A minibinder for an archaeal 8-oxo-dGTP diphosphatase

The binder covers a patch of the target where several strands lie beside a glycine-rich loop and the first turn of a helix. The surface mixes aromatic rings, basic side chains and exposed backbone. The target is the 8-oxo-dGTP diphosphatase of a Candidatus Woesearchaeota archaeon, or possibly one domain of it.

Target sequence: MPHRNVSIVIFYTGDGKLLLQDRKGIAKFGEDYDFFGGGIEEGEGPRQAILRELKEELDYVPHDLKFFKRFEFKIDANDSRTEYVFMSKSPKMGSIKVLEGKAAKLFTVQEALKLKLFPHDEDIIREFARAKGFLLQ

Starting binder, 93 residues: MSFEFDFESYGDPEEAAERQLDEVLDAAEPQFNGDGDDDDFPFTAGQLMAMIKAFIELLEEYLEEVDSEDDREILKGYKNEFEELLEEIREAQ

Predicted starting complex, target first:
Amino acid sequence: MPHRNVSIVIFYTGDGKLLLQDRKGIAKFGEDYDFFGGGIEEGEGPRQAILRELKEELDYVPHDLKFFKRFEFKIDANDSRTEYVFMSKSPKMGSIKVLEGKAAKLFTVQEALKLKLFPHDEDIIREFARAKGFLLQ
Amino acid sequence: MSFEFDFESYGDPEEAAERQLDEVLDAAEPQFNGDGDDDDFPFTAGQLMAMIKAFIELLEEYLEEVDSEDDREILKGYKNEFEELLEEIREAQ
């Protein structure tokens, strides 16, 4: 399979934090953290895919899901991936304890950029933070 | 609040489709809430459905021109997303 299409969501707070999934113990590229999301299946569009993944992973339906940007990444000479990046306000603070049971954690942008992230997540975070006016430092 | 197709995005039809979905979903929200009183949303359900149908036809034209199988699969997915939205608006009537 020479090309992958995936949908992800950036969950953010008004004070500039991002909700990321803890990947320790299940990582495929040595990442400690990644965005929620997954592959786009046959017959579905990118928005349908992220809504399906969120229901499966979190039993959650965001009310404010918006498209952010489409990114193209080259893995090697014959393989590439396209990421359809959506954004939504993070679930309310009361929901964080439930999401911690699902191995999720909030980070400031500065903290997130110091993590071992899934490949290219750093580029996405930097562009999102610029667009939202969050501190990059 | 207008529903419009962005000509400058024809070279990146996937991003154009996502922008149009955001706009259509925003425009359709008042239709689903059932507020029959004064509001300022610009479209009836029939107008929204006609605009969605027109965009589906544009996607079909792109599907005839696209060479990449990956792009074809994604554009078919967008067509399905607009078709589902069309059905939701119809059922809300």

Binder helix 1 lies across target strand residues K66 to R70 and reaches R47. Binder helix 3 follows the target loop from I40 to G45 and the helix beginning with P46, R47 and Q48. All structures and binding changes here are computed predictions, and none is measured. Each step makes one replacement in the running best, initially the starting design.

For E14I, in binder helix 1, the model expects binding to fall sharply. The glutamate lies against target R70 and Y84 and forms a salt bridge with the arginine. Isoleucine still touches both but has no charge to offer, so the lost pairing is the likely cost. The replacement is dropped.

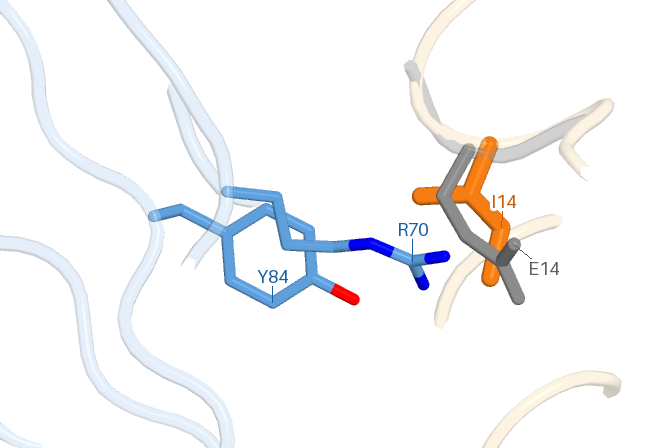
E14I beside target R70 and Y84, with the old side chain in gray, the new one in orange and target residues in blue. Throughout, dashed lines are the polar contacts of just the one model drawn; only those that persist from model to model count as bonds in the text.

The binder with E15Y is predicted to be a comparable hit to the running best. Like the glutamate, tyrosine rests on target F67 and R70 and hydrogen-bonds to the R70 backbone. Next door, binder E14 gains a hydrogen bond to target Y84 and loses its close packing with R70. Position 15 apparently does not need a charge, but the ring brings no advantage and E15 stays.

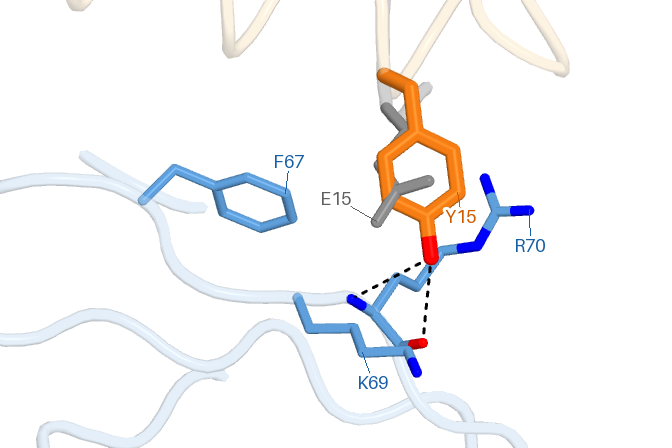
E15Y with target F67, K69 and R70.

The model suggests that E81L, in binder helix 3, leaves affinity for the target far lower than before. The glutamate nestles against target G45, R47 and Q48 and hydrogen-bonds to the backbone of the last two. The first turn of a helix exposes backbone NH groups, which a carboxylate is well suited to cap. Leucine cannot accept those bonds, and the variant cannot be placed reliably on the target. E81 stays.

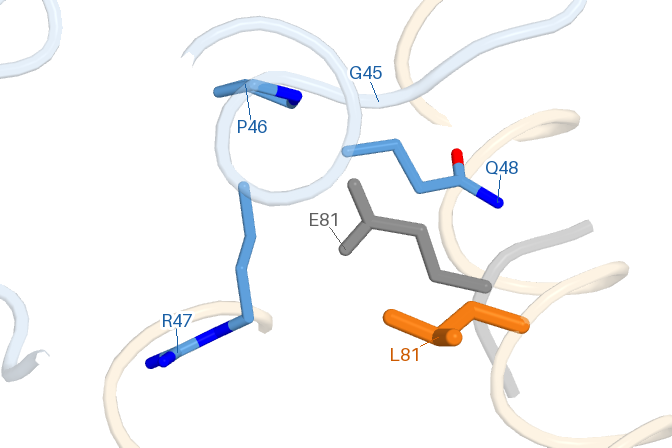
E81L with target G45, P46, R47 and Q48.

Upon N80D, the complex is predicted to form less readily. The binder's asparagine hydrogen-bonds to the backbone of target G43, whereas aspartate makes no lasting contact, perhaps because it has no side-chain hydrogen to donate. Binder E81 also loses its hold on target G45 and R47. New contacts from binder D12 and D71 to target R70 evidently do not compensate, and N80 is kept.

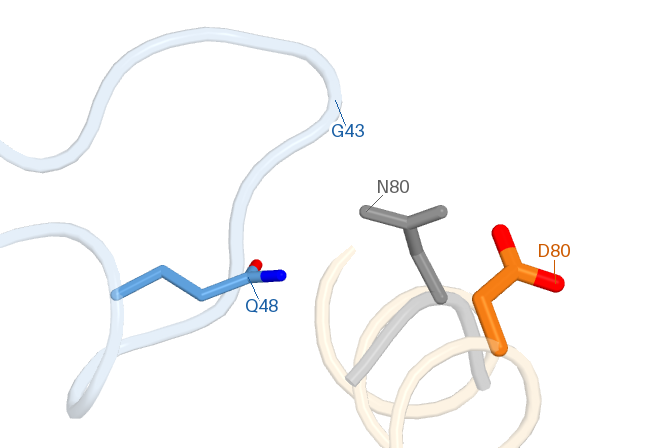
N80D with target G43 and Q48.

For N80K, the model expects binding to fall. Lysine only grazes target G43, and although binder L21 now reaches target R47, binder E81 loses the same contacts as in the previous step. Since opposite charges give the same result, the likelier explanation is that both unsettle the neighbouring helix cap. The asparagine remains.

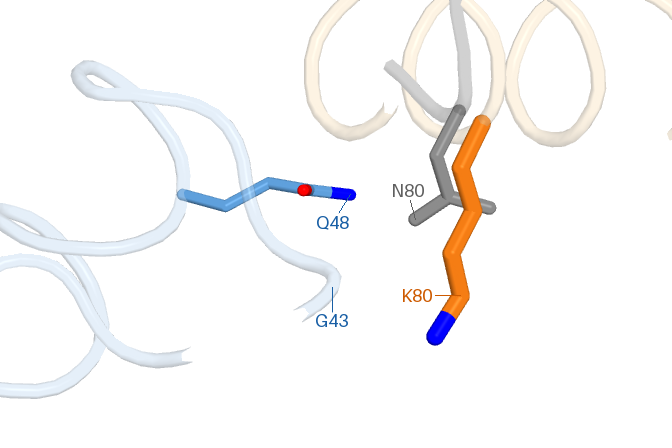
N80K with target G43 and Q48.

The binder with E81I is a far weaker predicted hit than the running best and is set aside. Like leucine, isoleucine has no oxygen to offer the backbone of target R47 and Q48, and again no trustworthy bound arrangement emerges. Changing the shape of the hydrocarbon does not seem to make up for the missing polar group.

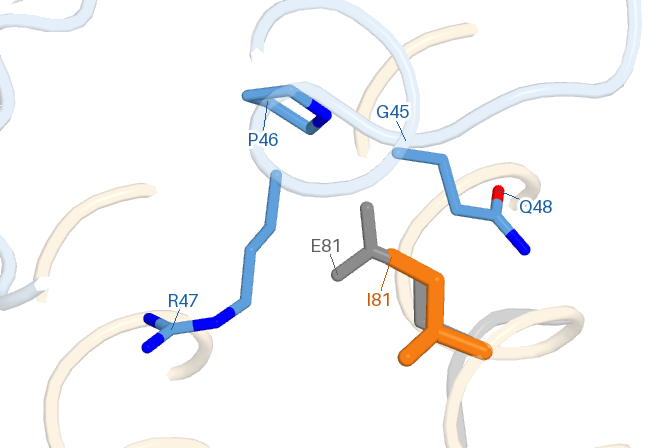
E81I laid onto the earlier design's pose, with target G45, P46, R47 and Q48.

The model suggests that E18L, in binder helix 1, leaves affinity lower than before. The glutamate lies against target F67 and F86, an aromatic setting that might seem to suit leucine. Leucine does keep both contacts and adds target P46 and Y84, while binder D22 loses its salt bridge to target R47. Wider hydrophobic contact does not pay here, possibly because a branched side chain fits awkwardly between the two proteins. It is not carried forward.

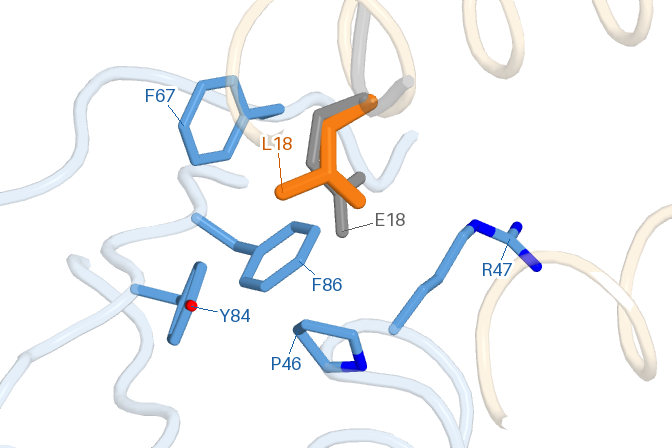
E18L with target P46, R47, F67, Y84 and F86.

Upon E18W, the modelled complex forms far less readily. Where glutamate fits against target F67 and F86, tryptophan leaves the binder without a dependable placement. There are no new contacts to interpret, but a large, rigid ring plausibly needs more room than this site has. The running best is unchanged.

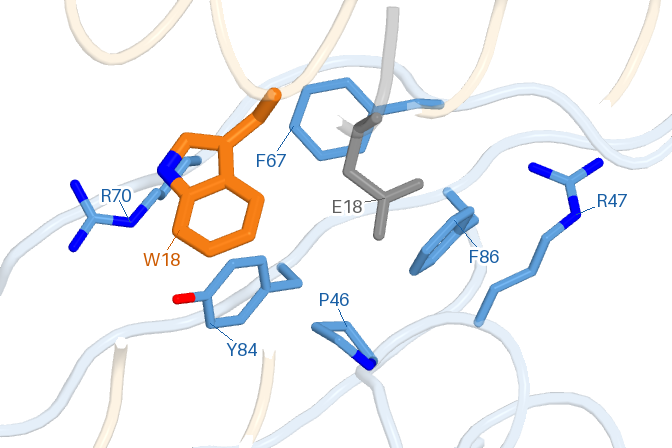
E18W laid onto the earlier design's pose, with target P46, R47, F67, R70, Y84 and F86.

For E14P, the model expects binding to fall, though less steeply than with isoleucine. Proline keeps the contacts with target R70 and Y84 but gives up the salt bridge. Binder E15 also loses its bond to the R70 backbone, while binder L21 picks up target R47. Both uncharged replacements at position 14 do worse, which points to the charge pair as the useful feature. E14 stays.

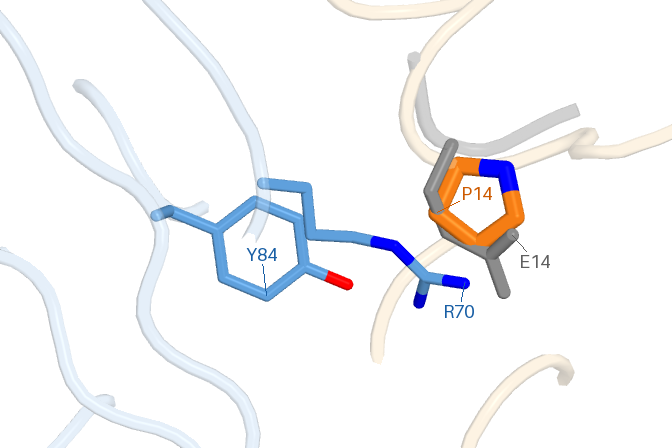
E14P with target R70 and Y84.

The binder with D22E, further along helix 1, is computed to be a comparable hit to the running best. The longer acid repeats the aspartate's salt bridge to target R47, its contact with K66 and its hydrogen bond to the F67 backbone. Elsewhere, binder D12 settles against target R70 and binder E15 loses its bond to that residue's backbone. The site seems to accommodate either length, and D22 is retained.

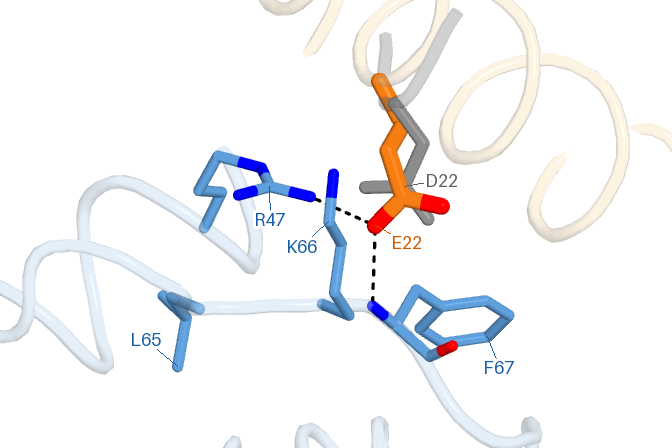
D22E with target R47, L65, K66 and F67.

The model suggests that I74F, in binder helix 3, leaves affinity far lower than before. Isoleucine sits among target N5, I40 and P46, and with phenylalanine the position of the whole binder becomes uncertain. Both side chains are hydrophobic, so size and shape are the probable problem, with a broad ring unable to fit where the compact branch does. I74 stays.

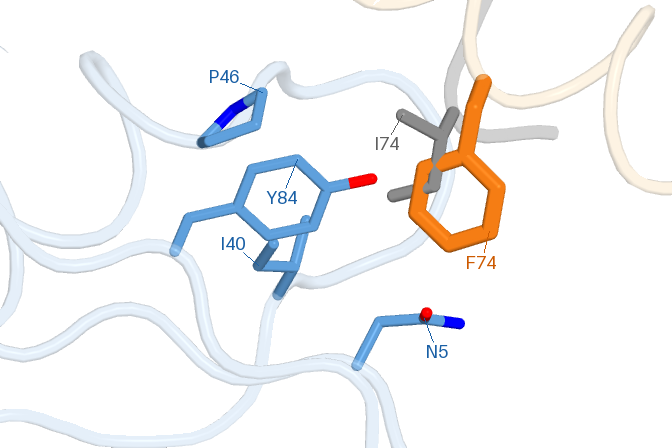
I74F with target N5, I40, P46 and Y84.

Upon D12L, in the binder loop before helix 1, the complex is predicted to form about as readily. Aspartate's salt bridge to target R70 gives way to a nonpolar contact with the same arginine. Binder E14 and E15 loosen around R70, but the E14 salt bridge survives, which may be why this second acid is dispensable. With nothing gained, D12 remains.

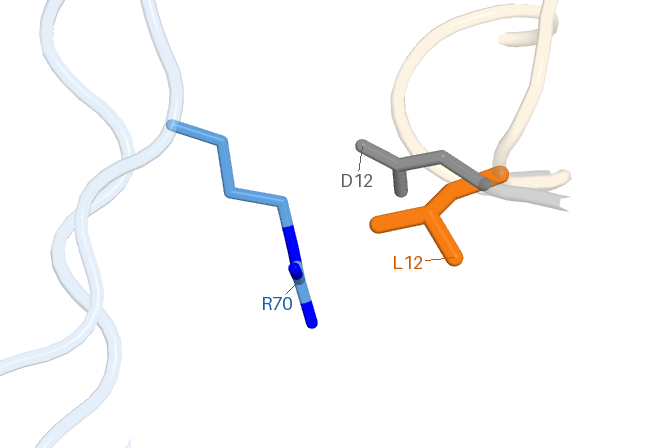
D12L with target R70.

For E18S, the model expects binding to rise. Serine keeps the contact with target F67 and gives up F86, while binder L21 now meets target R47 and binder I74 reaches target Y84. A small side chain may let both helices settle more snugly, which would also fit the results for leucine and tryptophan. The salt bridge from binder D22 to target R47 disappears here too, so its loss alone is unlikely to explain the leucine result. E18S enters the running best.

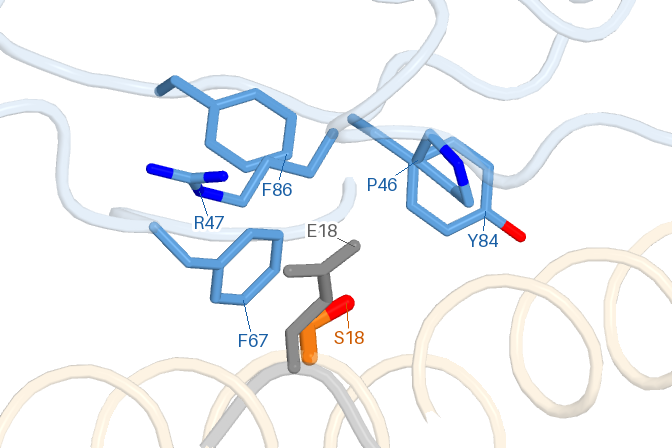
E18S with target P46, R47, F67, Y84 and F86.

The binder with G34A is predicted to be a comparable hit to the new running best. This position lies in a binder loop, and neither glycine nor alanine makes a persistent contact with the target. The added methyl group has nothing to act on across the interface, and the glycine is kept.

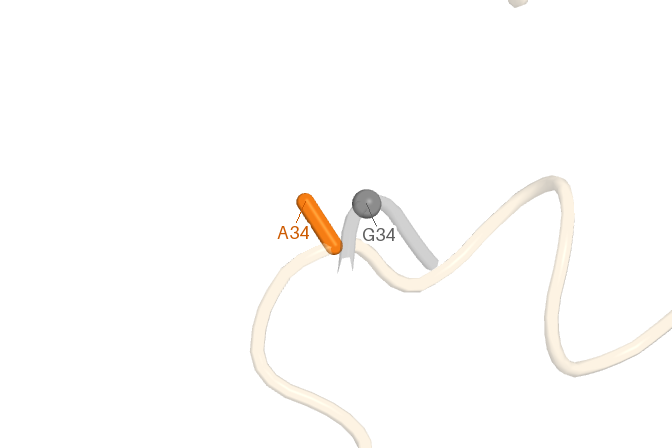
G34A, with no target residue close enough to be drawn.

The model suggests that R19N, in binder helix 1, leaves affinity about where it was. Arginine lies along target F67 and hydrogen-bonds to the F68 backbone, while the shorter asparagine only brushes F67. The contacts do not explain why this costs so little, beyond implying that R19 is not a main anchor. The replacement is not adopted.

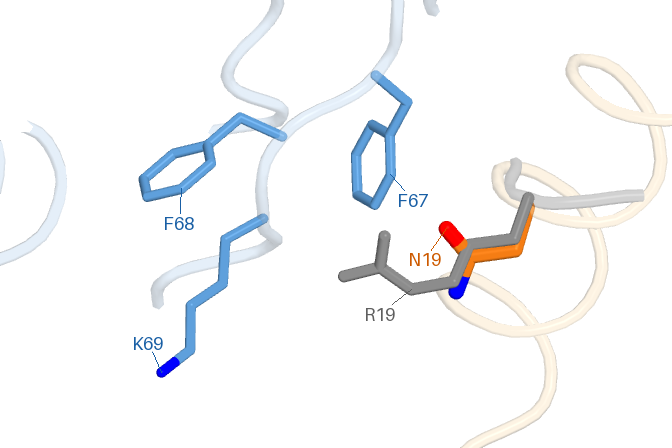
R19N with target F67, F68 and K69.

Upon E81D, the complex is expected to form far less readily. Aspartate keeps the charge and still touches and hydrogen-bonds to target Q48, but it loses G45, R47 and the backbone bonds at the start of the target helix. Together with the leucine and isoleucine results, this suggests that the site needs both a carboxylate and the length to deliver it. E81 stays.

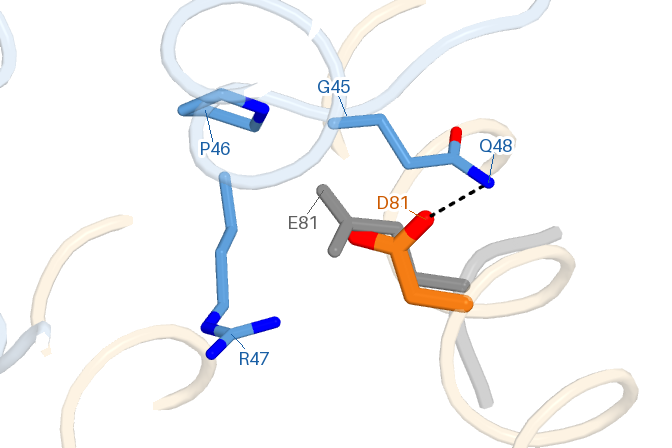
E81D with target G45, P46, R47 and Q48.

For Y78Q, in binder helix 3, the model expects binding to rise markedly. Tyrosine and glutamine both rest against target P46, so the contacts do not account for the gain. One possibility is that a slimmer, more flexible side chain covers the proline with less crowding. Y78Q joins E18S in the running best.

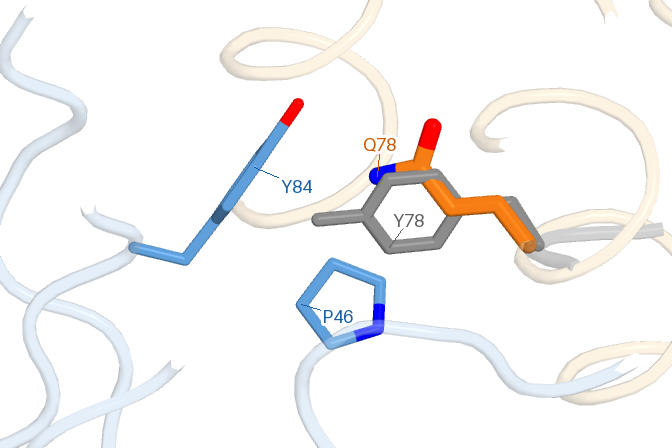
Y78Q with target P46 and Y84.

The binder with E84A, later in helix 3, is a comparable predicted hit to the running best. Glutamate hydrogen-bonds to target Q48, which alanine scarcely reaches. Meanwhile, binder N80 recovers its bond to the target G43 backbone, which the running best lacks. Either the two changes offset each other or the bond to Q48 is worth little. E84 is retained.

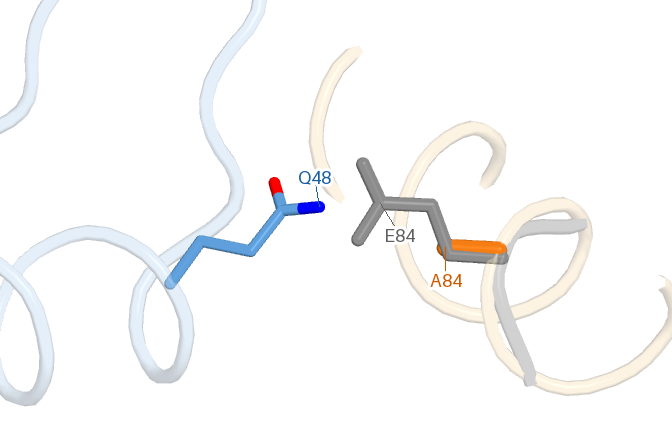
E84A with target Q48.

The model suggests that L48I, in binder helix 2, leaves affinity essentially where it was. Neither side chain keeps any contact with the target, so exchanging one hydrophobic isomer for another has little bearing on the interface. The leucine stays.

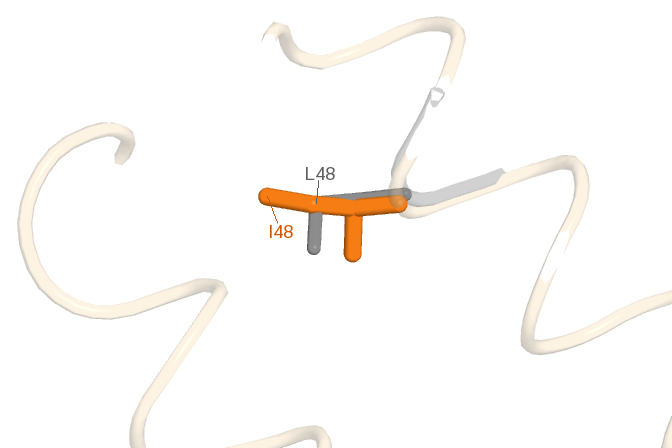
L48I, with no target residue close enough to be drawn.

The best design overall carries E18S and Y78Q. It is predicted to bind far better than the starting design, and its modelled interface is a confident one.

Final sequence: MSFEFDFESYGDPEEAASRQLDEVLDAAEPQFNGDGDDDDFPFTAGQLMAMIKAFIELLEEYLEEVDSEDDREILKGQKNEFEELLEEIREAQ

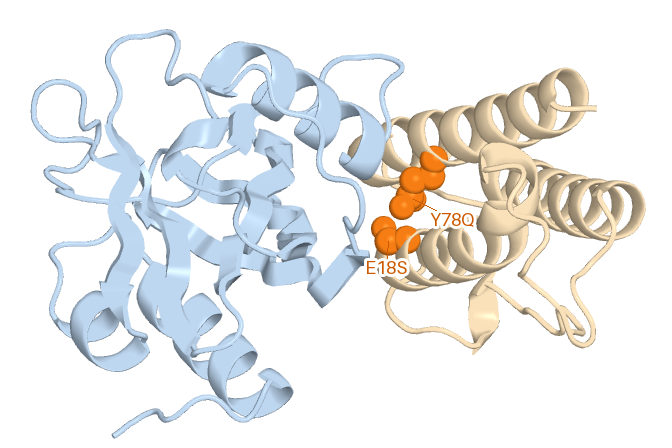
The whole final complex, with the target in pale blue, the binder in pale orange and the side chains that differ from the start as orange spheres.

The predictions favor a binder with well-placed acids and a close fit between them. Glutamate at binder position 81 caps the target helix at R47 and Q48, where neither a hydrophobic residue nor the shorter aspartate substitutes. Glutamate at binder position 14 pairs with target R70 and does better than the nonpolar residues tried. Binder position 74 favors isoleucine over an aromatic ring against target N5, I40, P46 and Y84, and position 80 favors neutral asparagine over either charge tested.

In the middle of the interface, the predictions favor less bulk, with serine at binder position 18 beside target F67 and glutamine at position 78 against target P46. Binder position 22 takes either acid at the target F67 backbone, and positions 12, 15, 19 and 84 each tolerate the replacement tried. The main things to avoid are disturbing the helix cap, removing the acid at position 14, and adding large hydrophobic side chains at 18 or 74 simply because the target surface there looks nonpolar.